Client: What surface does this nanobody cover on its target, bacterial 2-dehydro-3-deoxy-6-phosphogalactonate aldolase?

The target sequence is: MRFDEALAGLPLIAILRGLRPEQAVDIATALFDAGFRILEVPLNSPSPLASIERIAARFTGRMLIGAGTVLDANAVGQVADAGARLIVSPNFEAAVVHATKKRDLVSVPGVATPSEAFAALAAGADALKLFPAEMISPKVVRSIRAVLPKETRLLPVGGIGLENIPAYREAGADGFGIGSALFKPGMSVAQVAQAAMKFVERMRRHD

The starting binder is: DVQLVESGGGLVQPGGSLRLSCAASESFFRTGRAAWYRQGPGEQRELVAVILMDDIRVYADSVKGRFTISRDNAKNMVYLLMSNLRPEDTAVYYCNRGINSPWGQGTQVTVSS

The predicted pose of the binder on its target:
């Protein structure tokens, strides 16, 4: 699935930190059923390549599957070989973005300042993860939006939940990465399904 | 290559009830997940209810307490019992079992105020 197509449908990235391989397909299925089309498995999760591989075996072409916490260029090749097509990082490292784009993968590096944002765009980033959003208020997002190219995709990540999404959207966020409010170790498939449905409803208007 | 056929829709007054049925051409509901979706005019298809492999049921907040998903493994059927229907429940309803499941034609539910 293409990144721009997935964002247009539902601009949410499920962040599955701590996902175990044995639950990976069931969790991904609950997210897919609810309407999620983008997910990433952070590399500081148990056996993350196994989780990515299992999800990719079932969902390639249906979801955009990524790896998170990708800190160096060598890891880009490893996660791509497992089936990841999206590379998410907490930071901006030009070598990671270049390795990502060389393989025609989607690049979403983390940034917190205008200088980092411009550098990441110049390196070829497809979207910017605004991280950690706990220190990047909606007012900060509005200010960053004002100086970036209009088409830049801004995705706040960190502490995003049902309650603060409206303020970030009003400030100019194009989408979000959702972590512990959606998934954390110990949640059942039913709990993830319920949380996912709530986030999808929040992103859709209720006119 | 499973085919799904939805039925049981119709025109109903607000507050009324309907029971939707979903028949499958193969015995795939017995151990798997099943779900009901709906699509209103000009809207995206949305998940309404899902019954998990262990029979745990999850509902959208908009229908919780009013809709009940169930299945009959012997008949290879999945149902959606809808009660206390509202005009905003007007939609085409679809059943589905997962990512590789085809969509049926759906069944129209119209709640006329």
């Amino acid at each position: 699935m293409r990144f721009d197509e997935a964002l247009a449908g539902l601009p949410l990235i499920a962040i599955l930190r701590g996902l175990r391989p044995e639950q990976a397909v069931d969790i991904a299925t609950a997210l897919f059923d609810a309407g999620f089309r983008i997910l990433e498995v952070p590399l500081n999760s148990p056996s993350p390549l196994a989780s990515i591989e299992r999800i990719a075996a079932r969902f390639t072409g249906r979801m955009l599957i990524g790896a998170g916490t990708v800190l160096d260029a060598n890891a880009v090749g490893q996660v791509a070989d497992a089936g990841a097509r999206l590379i998410v990082s907490p930071n901006f490292e030009a070598a990671v973005v270049h390795a990502t784009k060389k393989r025609d993968l989607v690049s979403v590096p983390g940034v917190a300042t205008p200088s980092e944002a411009f550098a990441a765009l110049a390196a070829g980033a497809d979207a910017l993860k605004l991280f950690p959003a706990e220190m990047i208020s909606p007012k900060v997002v509005r200010s960053i939006r004002a100086v970036l190219p209009k088409e830049t995709r801004l995705l706040p990540v960190g502490g995003i939940g049902l309650e603060n999404i409206p303020a970030y959207r009003e400030a100019g966020a194009d989408g979000f990465g959702i972590g512990s409010a959606l998934f954390k170790p110990g949640m059942s498939v039913a709990q993830v399904a319920q949380a996912a449905m709530k986030f999808v409803e929040r992103m859709r208007r209720h006119d | 290559d499973v085919q799904l056929v939805e039925s049981g829709g119709g025109l109903v007054q607000p507050g009324g009830s309907l029971r939707l049925s979903c028949a499958a051409s193969e015995s795939f509901f017995r151990t798997g997940r099943a779900a009901w979706y709906r699509q209103g005019p000009g809207e995206q298809r949305e998940l309404v209810a899902v019954i998990l492999m262990d029979d745990i049921r999850v509902y959208a907040d908009s229908v919780k307490g009013r809709f009940t998903i169930s299945r009959d493994n012997a008949k290879n059927m999945v149902y959606l019992l809808m009660s206390n229907l509202r005009p905003e429940d007007t939609a085409v309803y679809y059943c589905n079992r997962g990512i590789n499941s085809p969509w049926g034609q759906g069944t129209q539910v119209t709640v006329s105020s």

Consultant: A mostly helical patch, running from target Phe32, Phe59, Arg58 and Arg62, past Asp33, to the helix spanning Val189 to Arg204. Numbering is sequential along each chain, with no antibody scheme. All structures and outcomes here are computed, not measured.

Client: Does Ile99Phe, in CDR3, cost us any binding?

Consultant: Yes, the predicted loss is large. Ile99 rests against target Phe32, Arg58 and Phe59, and its backbone hydrogen-bonds to Arg62. With phenylalanine, no reliable binding arrangement emerges, perhaps because the ring is too bulky.

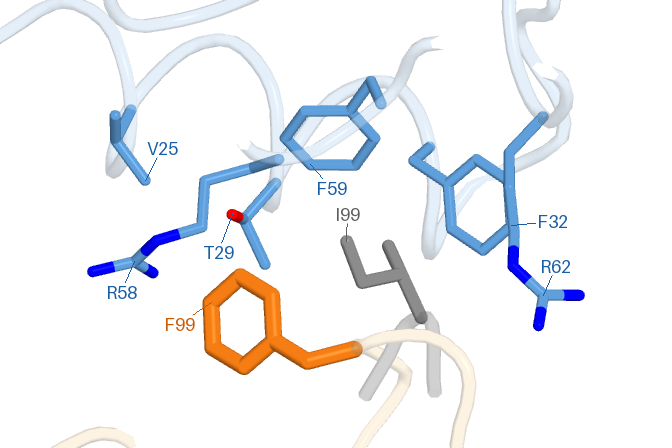
Ile99Phe overlaid on the earlier pose near target Phe32, Arg58, Phe59 and Arg62, with the old side chain gray, the new orange and target residues blue. These views use one predicted model apiece and draw its polar contacts as dashes; the text goes by what most predictions agree on, which may be fewer bonds.

Client: Does Thr31Asp, in CDR1, enhance affinity?

Consultant: Yes, predicted affinity rises, and this becomes the working design. Neither side chain touches the target consistently, though binder Gln44 now packs against target Arg204. Negative charge may suit nearby target Arg58, but the contacts leave the gain unexplained.

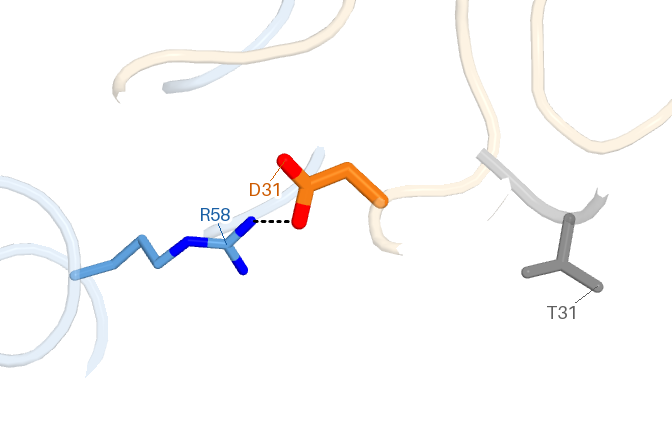
Thr31Asp near target Arg58, with the old binder overlaid on the new pose.

Client: Tell me whether Leu52Trp, in CDR2, improves affinity.

Consultant: No, predicted affinity drops sharply. Leu52 makes nonpolar contact with target Val189 and Ala190, whereas the tryptophan variant cannot be placed with confidence. Its double ring may not fit there.

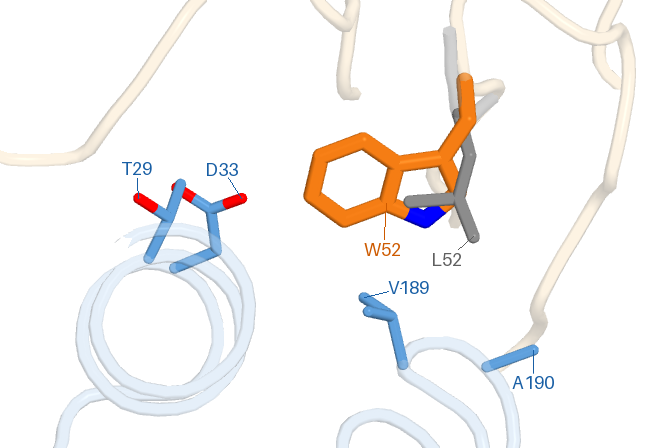
Leu52Trp overlaid on the earlier pose near target Val189 and Ala190.

Client: Is there a binding cost to Arg33Asn, in CDR1?

Consultant: Yes, modelled binding weakens. Binder Arg33 lies against target Thr29 and Asp33, forming a salt bridge with the latter. Asparagine, shorter and neutral, manages only a hydrogen bond to Asp33. Binder Gln44 and Ile99 also lose packing against target Arg204 and Arg58, respectively.

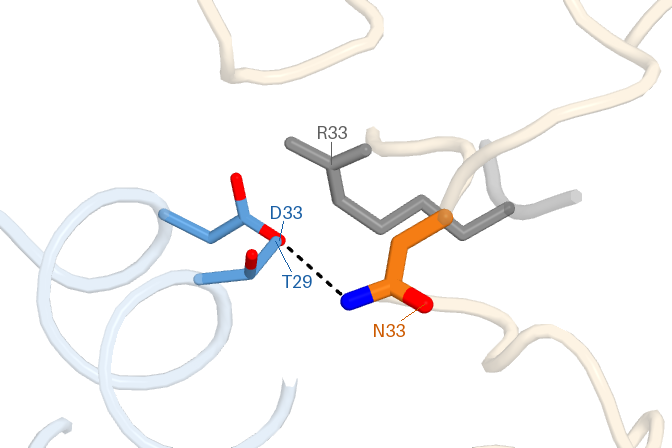
Arg33Asn beside target Thr29 and Asp33.

Client: Does Val58Met, in CDR2, bind more tightly than the working design?

Consultant: No, expected affinity is greatly diminished. Binder Val58 nestles against target Ala190, Ala193 and Gln194, but methionine yields no dependable pose. This face of the helix may need a compact partner.

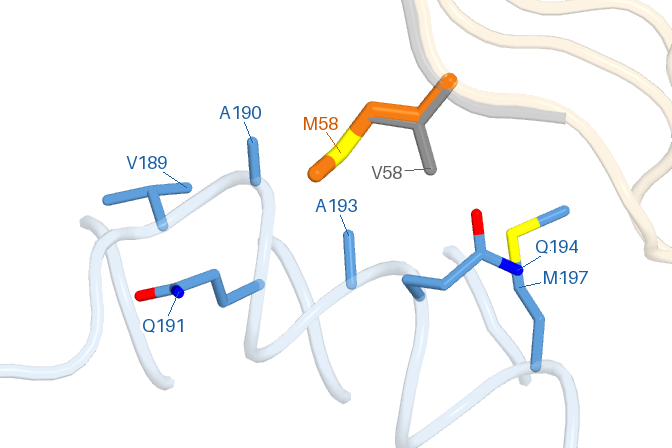
Val58Met overlaid on the earlier pose near target Ala190, Ala193 and Gln194.

Client: Does Asp31Leu improve affinity?

Consultant: No, predicted affinity falls steeply, and the complex becomes uncertain. Binder Asp31 has no stable contact to lose, so contacts cannot explain this. Losing the negative charge may matter.

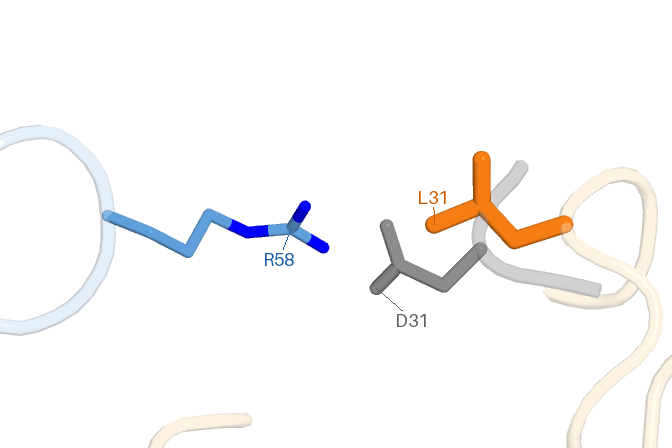
Asp31Leu overlaid on the earlier pose near target Arg58.

Client: Do we lose binding with Arg33Tyr?

Consultant: Yes, heavily, in the prediction. Arginine's contacts with target Thr29 and Asp33 give way to no trustworthy pose. Tyrosine is large, but its neutral, rigid ring cannot form the salt bridge.

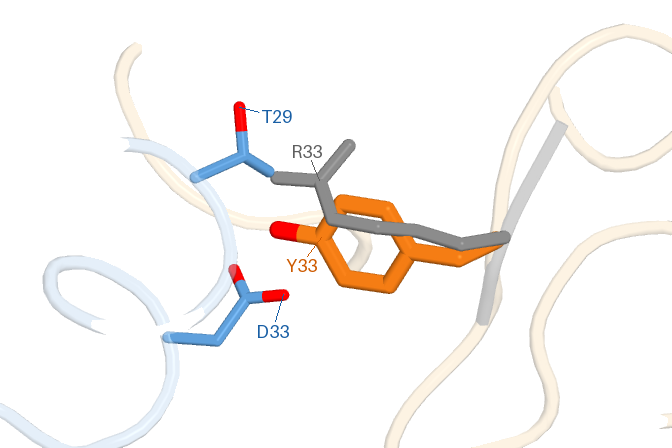
Arg33Tyr overlaid on the earlier pose near target Thr29 and Asp33.

Client: Does Arg30Glu, in CDR1, show enhanced affinity?

Consultant: Yes, computed affinity is enhanced, so the working design now carries Arg30Glu/Thr31Asp. Neither residue at position 30 holds a target contact, but neighboring Asp31 now forms a salt bridge with target Arg58. The charge reversal may help the loop settle beside that arginine.

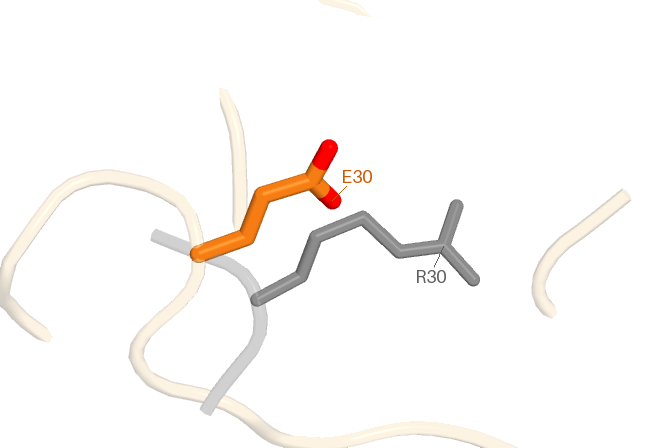
Arg30Glu, with no target residue close enough to draw.

Client: Can you say whether Asp31Asn improves affinity?

Consultant: No, predicted affinity drops a long way. Asparagine resembles aspartate in shape but lacks the charge that pairs with target Arg58, and no convincing pose remains. That points to charge being important here.

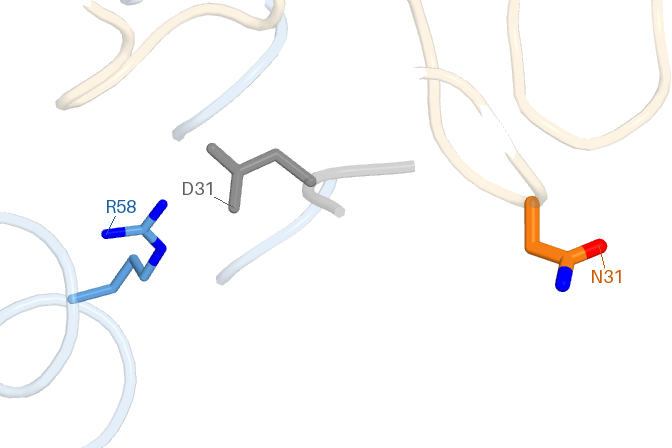
Asp31Asn overlaid on the earlier pose near target Arg58.

Client: Does Tyr59Ile, in CDR2, cost us anything?

Consultant: Yes, much of the predicted binding, with no secure placement. Binder Tyr59 hydrogen-bonds to target Gln194 through its backbone, which isoleucine could also do. The contact therefore does not explain the loss; the ring may support the local fold.

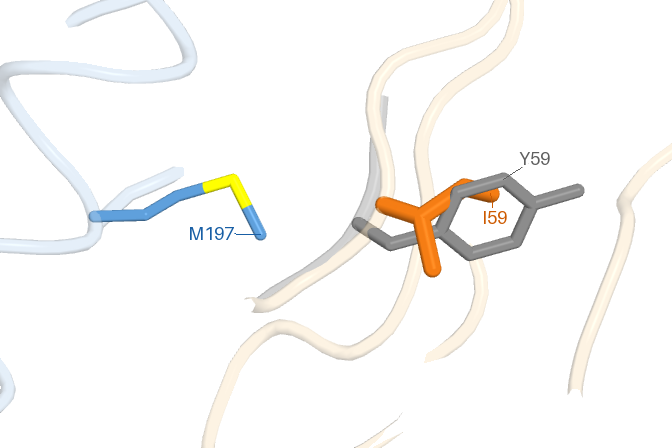
Tyr59Ile near target Met197.

Client: Is affinity enhanced with Leu52Glu?

Consultant: No, it is predicted to be far lower, and the pose is unresolved. Glutamate puts a charge where leucine meets target Val189 and Ala190, nonpolar residues that probably cannot compensate for its loss of surrounding water.

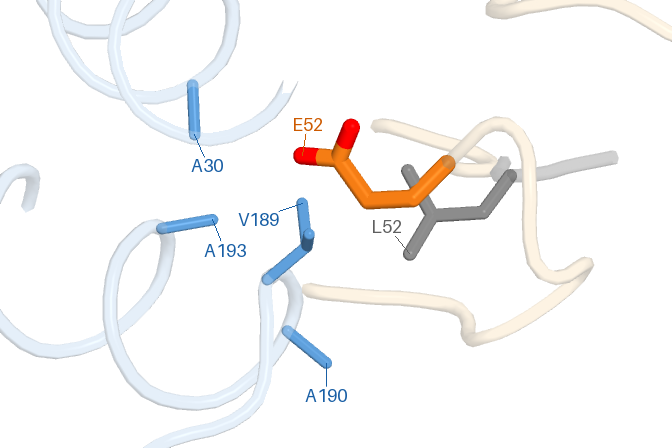
Leu52Glu overlaid on the earlier pose near target Val189, Ala190 and Ala193.

Client: Would Leu52Val improve affinity?

Consultant: No, expected affinity falls sharply, again without a reliable complex. Valine stays nonpolar but may fall short of target Val189 and Ala190. With larger, smaller and charged replacements all faring badly, leucine's particular shape seems to matter.

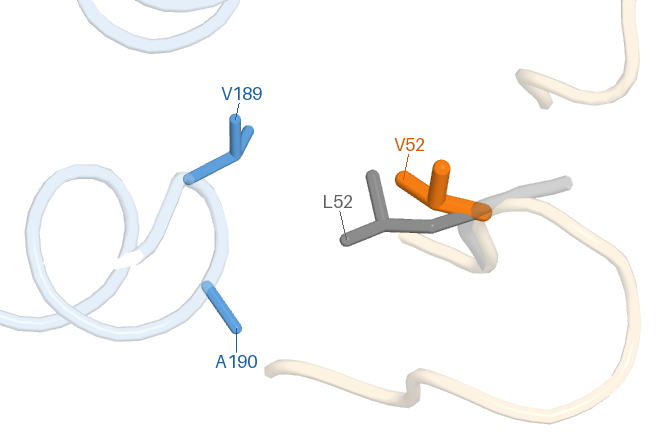
Leu52Val overlaid on the earlier pose near target Val189 and Ala190.

Client: Does Asn100Asp, in CDR3, cost us binding?

Consultant: No, predicted binding holds about level, and the working design keeps Asn100. Its hydrogen bond to target Arg62 becomes salt bridges with Arg58 and Arg62. However, binder Asp31 loses its bridge to Arg58, and Ile99 its backbone bond to Arg62, so gains and losses apparently cancel.

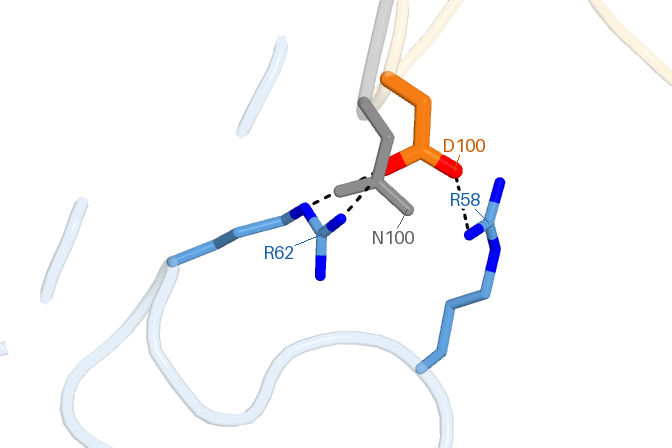
Asn100Asp beside target Arg58 and Arg62.

Client: Does Asp31Gly outperform the working design?

Consultant: No, modelled affinity is much diminished, with no credible pose. Glycine removes the salt bridge to target Arg58 and may loosen the loop. Like leucine and asparagine, it lacks aspartate's charge.

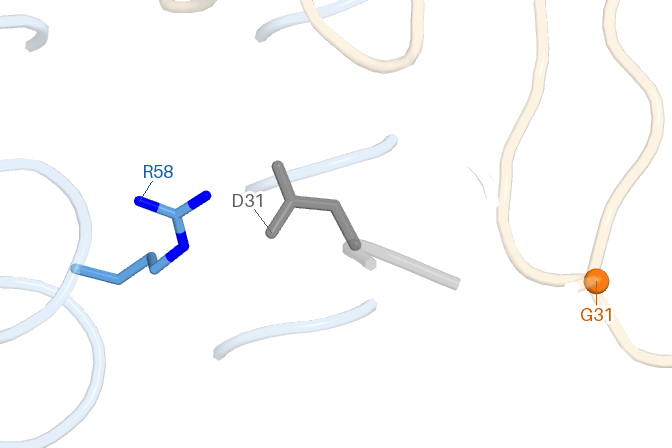
Asp31Gly overlaid on the earlier pose near target Arg58.

Client: Tell me whether Arg33Lys improves affinity.

Consultant: No, predicted affinity drops greatly. Lysine keeps the salt bridge to target Asp33 but loses the packing against Thr29. Charge alone thus seems insufficient, and arginine's broad, flat tip may matter. The contacts do not explain why lysine suffers more than asparagine.

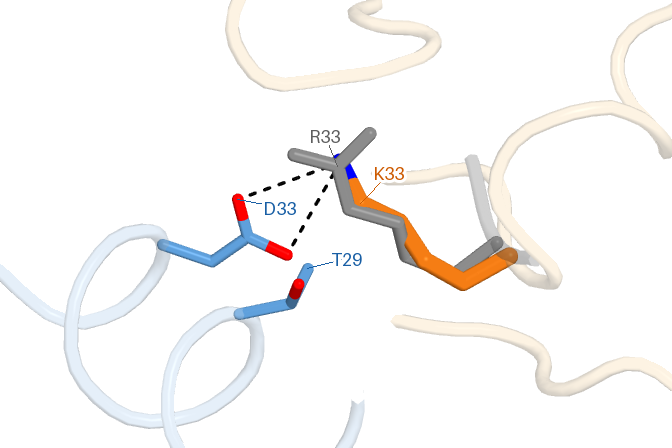
Arg33Lys beside target Thr29 and Asp33.

Client: Does Ile99Val sacrifice any binding?

Consultant: No, computed binding is about the same, and the working design retains Ile99. Valine, one carbon smaller, gives up contact with target Arg58 but still meets Phe32, Phe59 and Arg62, keeping the backbone hydrogen bond. This site seems to tolerate trimming better than added bulk.

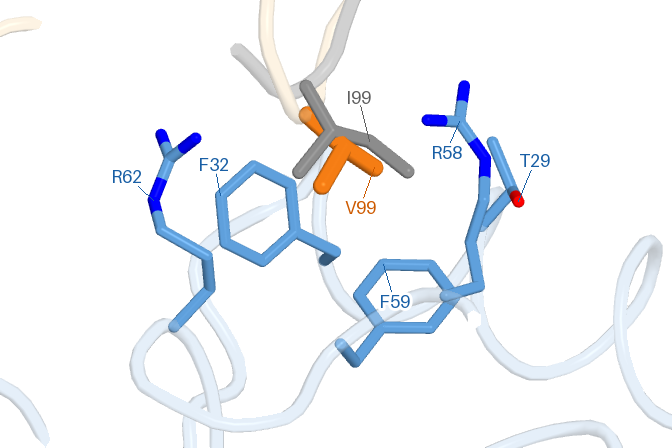
Ile99Val among target Phe32, Arg58, Phe59 and Arg62.

Client: Does Asn100Glu enhance affinity?

Consultant: No, predicted affinity is diminished. Asparagine's hydrogen bond to target Arg62 disappears, and glutamate only grazes Arg58 and Arg62. Since aspartate is tolerated, the extra length is the likelier problem.

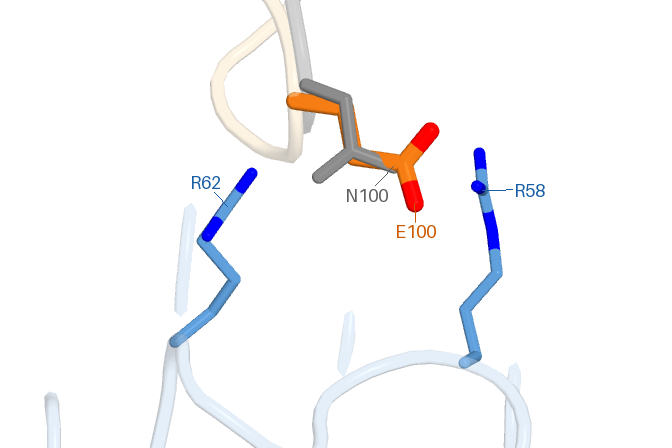
Asn100Glu near target Arg58 and Arg62.

Client: Which design comes out best overall?

Consultant: Arg30Glu/Thr31Asp, predicted to bind far better than the start, though confidence in its interface is only moderate.

Its sequence is: DVQLVESGGGLVQPGGSLRLSCAASESFFEDGRAAWYRQGPGEQRELVAVILMDDIRVYADSVKGRFTISRDNAKNMVYLLMSNLRPEDTAVYYCNRGINSPWGQGTQVTVSS

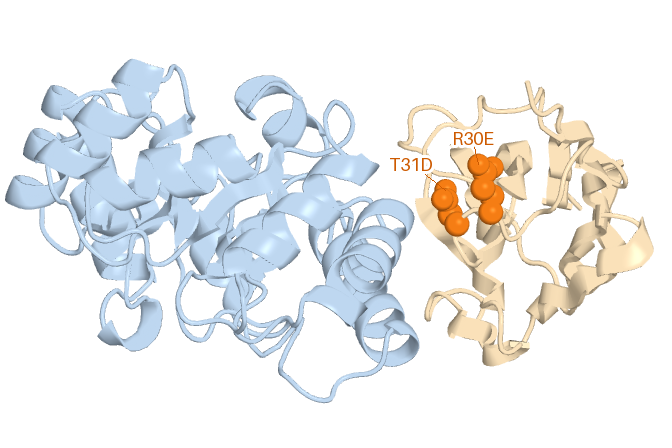
The final complex, with the target pale blue, the binder pale orange and the Arg30Glu/Thr31Asp side chains as orange spheres.

Client: What does this target want from a binder?

Consultant: The predictions favor an acidic start to CDR1, with binder Glu30 beside an Asp31 that pairs with target Arg58, followed by arginine at binder position 33, facing target Thr29 and Asp33. They favor closely fitted nonpolar side chains: binder Leu52 and Val58 against the helix around target Ala190, and isoleucine or valine at 99 against target Phe32 and Phe59. Binder position 59 prefers tyrosine to isoleucine, and 100 suits a short asparagine or aspartate near target Arg62.

The framework also contributes, though no trial edits it: binder Tyr37 and Leu47 meet target Asp33, Gln44 and Arg45 bond to target Arg204, and Lys64 bonds to target Gln194.

The predictions argue against extra bulk at binder positions 52, 58 and 99, shrinking or charging 52, neutralizing 31, replacing Arg33 even with lysine, and lengthening 100.